# Reading a minibinder interface on YokF, one variant at a time

Our target was the SPBc2 prophage-derived endonuclease YokF from Myxococcota, or possibly one domain of it.

Here is the target sequence: MKVFTWIFAGVAGCALALGCDDGPGADEQGCGPAEATVTRVIDGDTIELDSGERVRYLMIDTPESTIEHECWGEEAKAANEALVAGQTVRLRYDEECTDDYDRLLAYVELSGHEINRVMVERGHACVLHIPPNGDAVADEYETLEYEARMLDKGLWAACDPTPCG

And here is the 84-residue minibinder we started from: QKEVPATAEILEWTDDSVTVHVKVTGTDKEFTLTVPASAPKSVEVKVFQTSSGKFIAYAKAKSDDETKLVRYDEDQKKPTEVVN

In silico complex, binder last:
Amino acid sequence: MKVFTWIFAGVAGCALALGCDDGPGADEQGCGPAEATVTRVIDGDTIELDSGERVRYLMIDTPESTIEHECWGEEAKAANEALVAGQTVRLRYDEECTDDYDRLLAYVELSGHEINRVMVERGHACVLHIPPNGDAVADEYETLEYEARMLDKGLWAACDPTPCG
Amino acid sequence: QKEVPATAEILEWTDDSVTVHVKVTGTDKEFTLTVPASAPKSVEVKVFQTSSGKFIAYAKAKSDDETKLVRYDEDQKKPTEVVN
Repeated sequence: MKVFTWIFAGVAGCALALGCDDGPGADEQGCGPAEATVTRVIDGDTIELDSGERVRYLMIDTPESTIEHECWGEEAKAANEALVAGQTVRLRYDEECTDDYDRLLAYVELSGHEINRVMVERGHACVLHIPPNGDAVADEYETLEYEARMLDKGLWAACDPTPCG
Repeated sequence: QKEVPATAEILEWTDDSVTVHVKVTGTDKEFTLTVPASAPKSVEVKVFQTSSGKFIAYAKAKSDDETKLVRYDEDQKKPTEVVN
């Protein structure tokens, strides 16, 4: 009945061939897909999508798990793998879409959970706030990190010095 | 957010909890927090000020087997246990 207003006022004119639009599933800013399947977990704060694009998780920094191996780096990677490997995730973008390496900067959501937050809550990541991205949630993320540290979760119990700073 | 100086007074210490009264140094802000903890051996208090200027107070109690953390948000006026 009222389908015209929503399906066709916005979608009929926009959804198909908008010229400047990334197509269905893109966010309103045009940063990238709104949903995608994770094909590879690079480390605790970076994933690769089925599109070939990489996503760098907003607001967090996990210990390095590469040849320089930081304390808790492999654990952070394994935790990220357990959460998202092979899953279809939702991507939510902030003011700036990409970093200098052309990785998408996003909050990654699965089953009603923001994985960026889960990584901090469980002691797998430190907060890394690079404005303007994350300005609206910085206090919340810092609270999560402090609480993880006070409850001796993950890297906060296992590492001295802590690898994130 | 940023940690700010505060003082704490222990109001009650039982086998099942520790209650502290916290005053934020240089302000009229104060909070009372009760940490439910079995046979607590220590308590620590920290206060943070958010970017909006509001305060968050934490009380952390340690026992032999557990750590318990309570948060009091200025806006909520009610302490909340932080769960694992």

The site was a mostly helical stretch of the target, with acidic D139, E142 and E147, polar T143, aromatic Y146 and hydrophobic M150 and L151, followed by K153 in a loop. Every structure and every effect of a mutation was predicted by computer, and none was measured. Each step was compared with the current lead, the best design up to that point.

## 1. N84W

We began with the binder's last residue, N84, which rested against the target's K153. N84W was predicted to weaken binding and was dropped. The tryptophan could not be placed reliably, so the contacts offered no explanation.

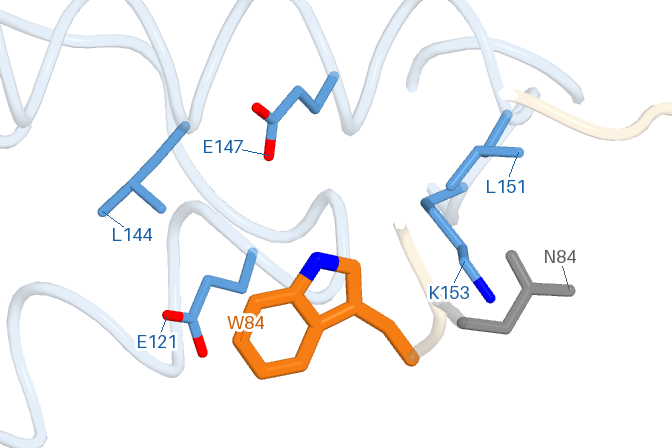
N84W, with the old side chain gray, the new one orange, and target residues including E147, L151 and K153 blue. In every panel, a dashed line is a polar contact in that particular model; the text goes by what most predictions agree on, which may be fewer bonds.

## 2. N84Q

The same asparagine beside the target's K153 next became glutamine. Versus the current lead, this was predicted to be an equally good binder, and we kept N84. Glutamine only grazed K153, suggesting that close packing there mattered little.

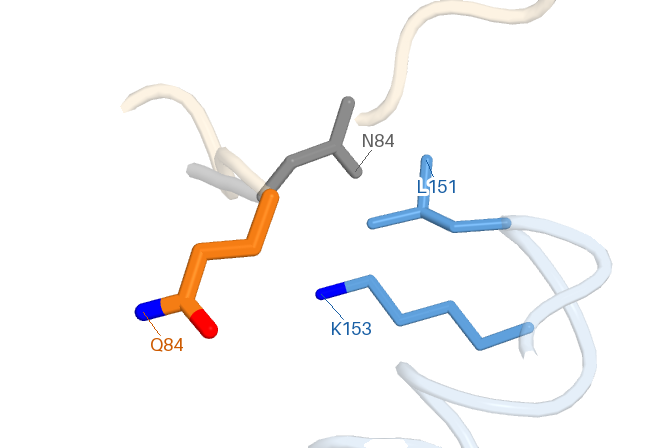
N84Q with target L151 and K153.

## 3. K60Q

On binder strand 5, K60 lay against the target's M150 and hydrogen-bonded to its backbone. Basically, K60Q pushed predicted binding nowhere, so lysine stayed. Glutamine preserved the hydrogen bond, which may have mattered more than the charge.

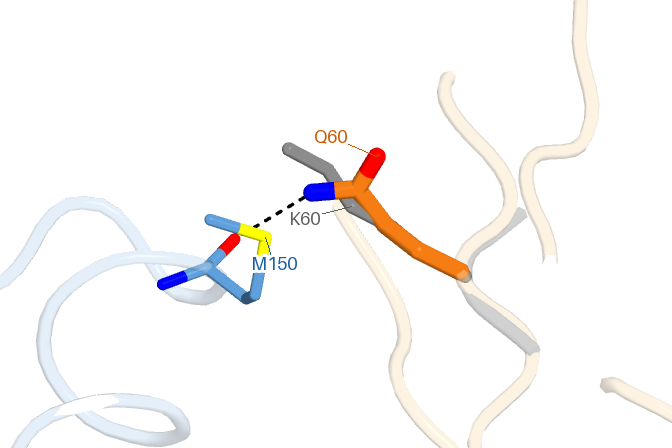
K60Q with target M150.

## 4. Y58Q and K60R

This step changed K60, the partner of target M150, along with its strand neighbor Y58, which contacted target Y146 and hydrogen-bonded to E147. The pair sharply reduced predicted binding and was discarded. Neither new residue had a dependable position. Losing the aromatic ring was a plausible cause, but the mutations were never separated.

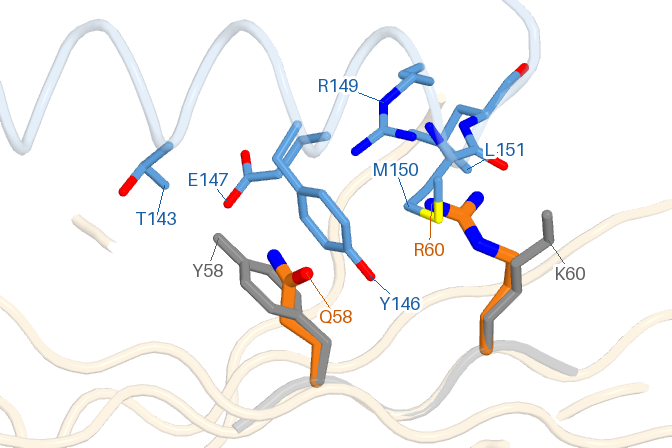
Y58Q and K60R laid onto the earlier design's pose, with target residues including Y146, E147 and M150.

## 5. A39K

A39 sat in a binder loop without consistent target contact. A39K made for a tighter binder in the prediction, and this became the current lead. Lysine had no consistent contact either. Elsewhere, binder R71 settled against target E147, and binder V83 met E147 and L151 as V82 let go of E147. Any benefit was presumably indirect.

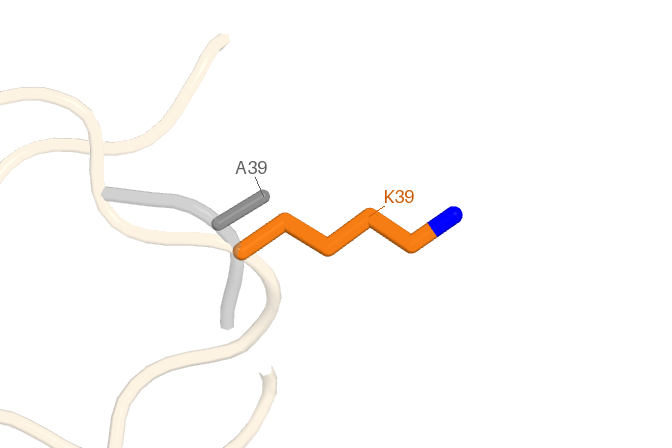
A39K, with no target residue near enough to draw.

## 6. T50K and N84Q

T50, on binder strand 4, now just brushed the target's D139, while N84 had a backbone hydrogen bond with K153. Together, T50K and N84Q left predicted binding about as it was, and neither was kept. K50 leaned against D139, and Q84 skimmed target L151 and K153. Bringing a positive charge near that acid offered no evident advantage.

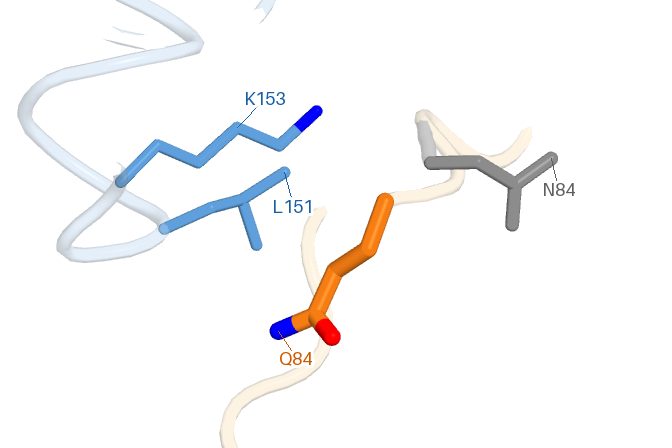
N84Q with target L151 and K153.

## 7. Q1G

At the binder's other end, Q1 made backbone hydrogen bonds with target D139 and E142, and also hydrogen-bonded to T143. Versus the current lead, Q1G was predicted to be a far stronger binder, and we carried it forward.

Glycine itself hardly reached E142, but other contacts shifted. Binder E3 gained a hydrogen bond to target Y146, binder K46 met M150, and binder F48 met E142. Meanwhile, binder S51 lost its bonds to D139, and R71 its packing against E147. Removing the glutamine may have let the binder sit more favorably along the helix.

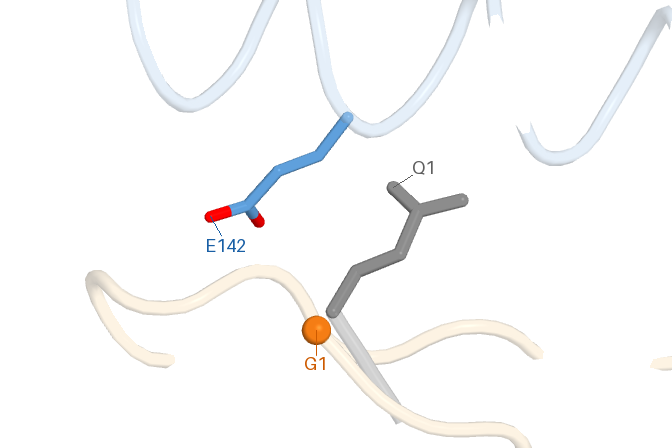
Q1G with target E142, the old binder laid onto the new pose.

## 8. F48M and L69R

F48, on binder strand 4, covered the target's E142, T143 and Y146, while L69, on strand 6, nestled against M150 and L151. F48M with L69R pushed predicted binding steeply downward, and we kept neither. Both new side chains had uncertain positions. Losing a ring or putting a charge against a hydrophobic patch could each have contributed.

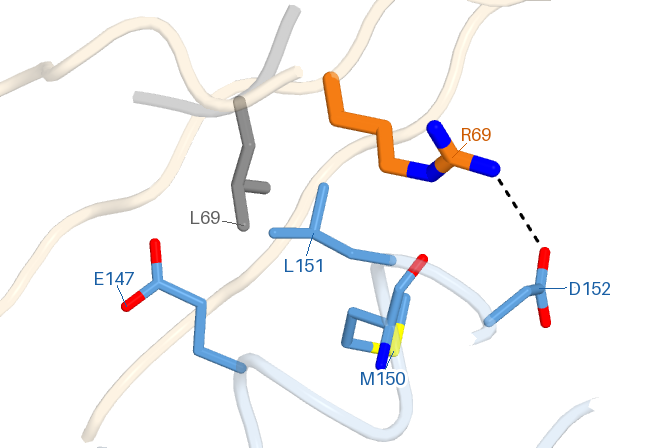
L69R with target E147, M150, L151 and D152.

## 9. Y72M and V83P

Y72, on binder strand 6, had no stable target contact, and V83, in the tail, lightly touched the target's L151 and K153. Y72M with V83P improved predicted binding, so both entered the current lead. M72 also lacked stable contact, while P83 made a backbone hydrogen bond with K153. Proline might have stiffened the tail, but neither mutation could be credited alone.

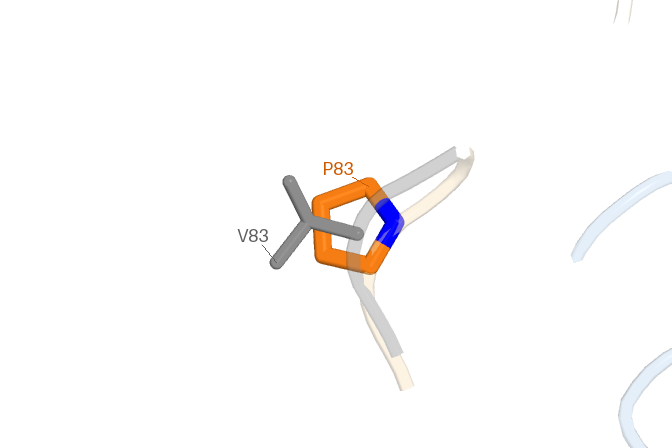
V83P, with no target residue near enough to draw.

## 10. L69Q

We returned to binder L69, still against the target's M150 and L151. L69Q gave a much looser binder in the prediction, so leucine stayed. Glutamine only grazed M150, and binder K46, F48 and S52 lost contacts too. A polar amide probably could not replace leucine on this greasy patch.

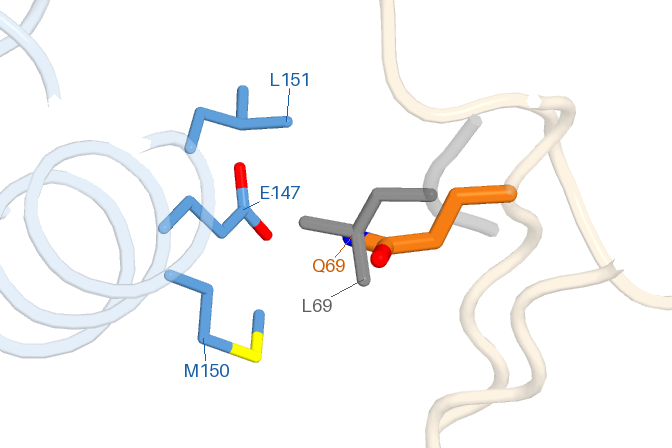
L69Q with target E147, M150 and L151.

## 11. L33I and T50P

L33, on binder strand 3, had no regular target partner, whereas T50 touched and hydrogen-bonded to the target's D139. L33I with T50P left predicted binding essentially unchanged, and the lead stood. I33 gained no partner, and P50 lay against target D139, E142 and T143. Broader packing may have offset the lost hydrogen bond.

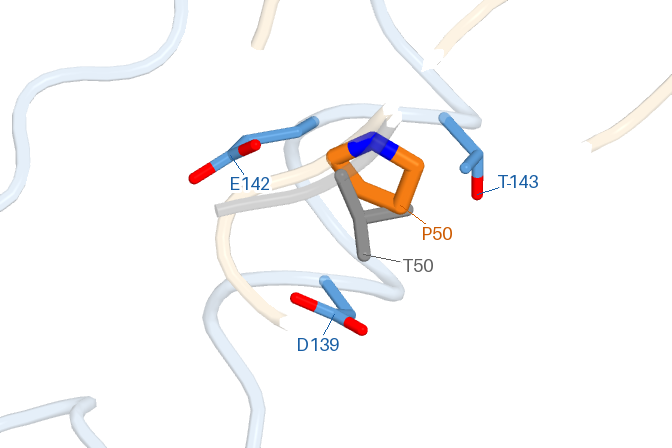
T50P with target D139, E142 and T143.

## 12. V82L and N84D

In the binder's tail, V82 rested on target E147, and N84 brushed L151 and K153. Versus the current lead, the double variant was predicted to be the weaker binder and was set aside. L82 still met E147, and D84 gained a backbone hydrogen bond with K153 as binder P83 lost its own. That exchange did not clearly explain the decline.

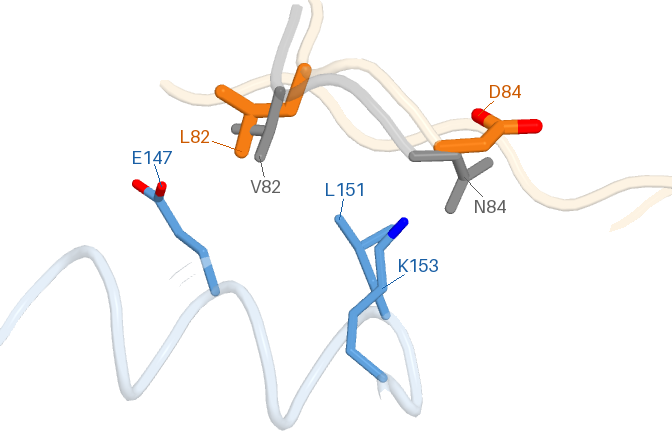
V82L and N84D with target E147, L151 and K153.

## 13. F48G

Here the binder's ring spanning target E142, T143 and Y146 was removed on its own. F48G drove predicted binding far downward, and we retained phenylalanine. Glycine scarcely reached Y146, and binder E3 lost its hydrogen bond to that tyrosine. The ring's broad surface probably anchored this part of the interface.

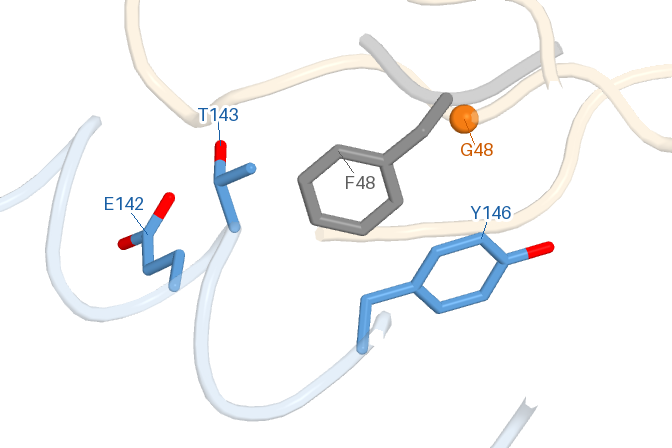
F48G with target E142, T143 and Y146.

## 14. T67V

T67, on binder strand 6, made glancing contact with the target's L151. T67V did essentially nothing to predicted binding and was not adopted. Valine's contact was just as faint, perhaps too faint for added hydrophobicity to help. Binder P83 also lost its bond with target K153, at no apparent cost.

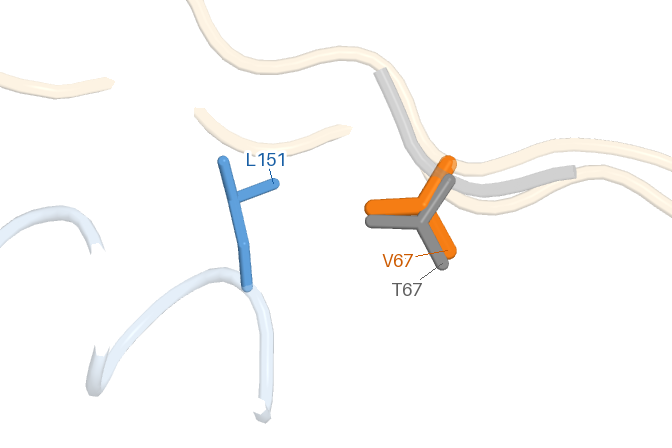
T67V with target L151.

## 15. F48R and T50K

Positive charges replaced binder F48, over target E142, T143 and Y146, and binder T50, hydrogen-bonded to D139. The pair made a far looser binder in the prediction and was dropped. R48 held only Y146, K50 barely reached D139, and the hydrogen bonds of binder S51 and S52 were disrupted. Since T50K had been tolerated in step 6, though in another background, losing the ring was the likelier cause.

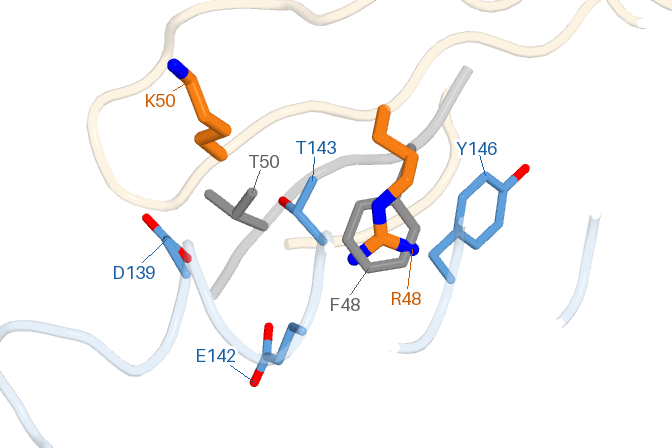
F48R and T50K with target D139, E142, T143 and Y146.

## 16. E3D

E3, in the binder's opening loop, lay against target Y146 and hydrogen-bonded to it. E3D left predicted binding much as it was, so glutamate remained. The shorter acid kept those interactions, which apparently sufficed, although binder P83 again lost its bond with target K153.

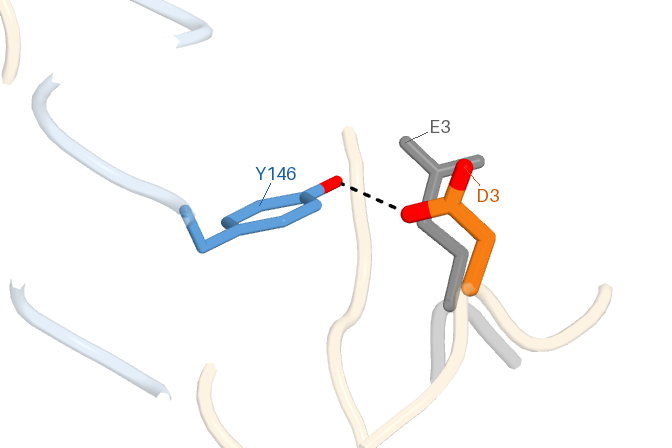
E3D with target Y146.

## 17. P83I

In the current lead, P83 had its backbone hydrogen bond with the target's K153. Against that lead, P83I was predicted to bind about equally well, and proline stayed. Isoleucine merely skimmed target L151 and K153, suggesting that neither proline's rigidity nor that bond was essential.

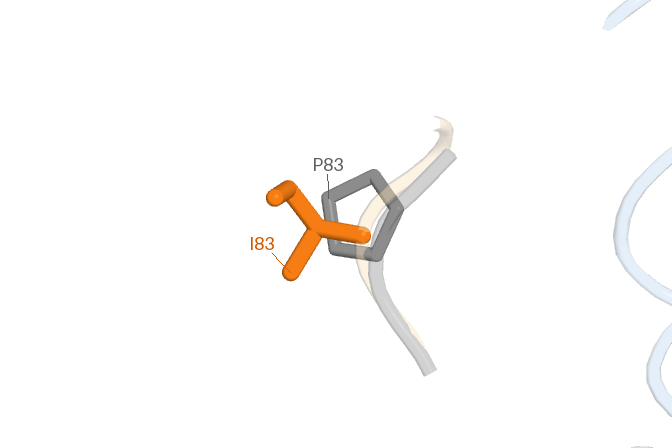
P83I, with no target residue near enough to draw.

## What this target wants from a binder

The best design overall came from step 9 and carried Q1G, A39K, Y72M and V83P. It was predicted to bind far better than the start, with a confidently modelled interface.

Here is its sequence: GKEVPATAEILEWTDDSVTVHVKVTGTDKEFTLTVPASKPKSVEVKVFQTSSGKFIAYAKAKSDDETKLVRMDEDQKKPTEVPN

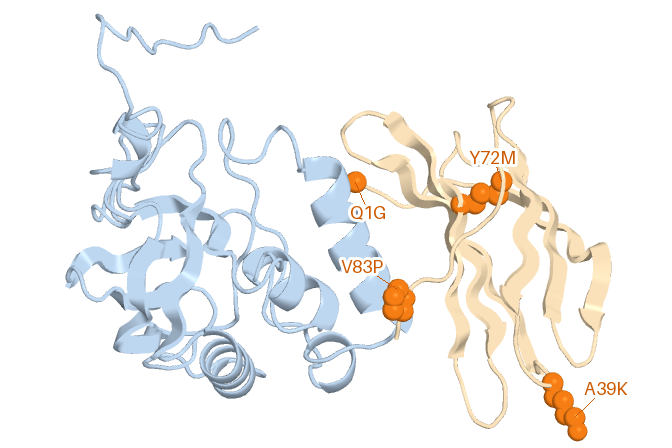
The final complex, with the target pale blue, the binder pale orange, and side chains that differ from the start as orange spheres.

So what did the predictions favor? Most clearly, they favored an aromatic ring at binder position 48, across target E142, T143 and Y146, and a hydrophobic leucine at 69, against M150 and L151. Binder Y58 probably belonged to this core too, contacting target Y146 and M150 and hydrogen-bonding to E147, though it was only changed in a pair. Binder R71 formed a salt bridge with E147 but was never varied.

Around that core, the predictions strongly preferred glycine to glutamine at binder position 1. They accepted either acid at 3, either lysine or glutamine as a hydrogen-bond donor at 60, and some variety at 50, 67 and 83. Lysine at 39 helped without any consistent contact.

They argued against tryptophan at 84 and against V82L combined with N84D. Above all, they argued against removing the binder's central aromatic rings or making position 69 polar. Even on this acidic helix, they favored keeping hydrophobic packing over trading it for positive charge.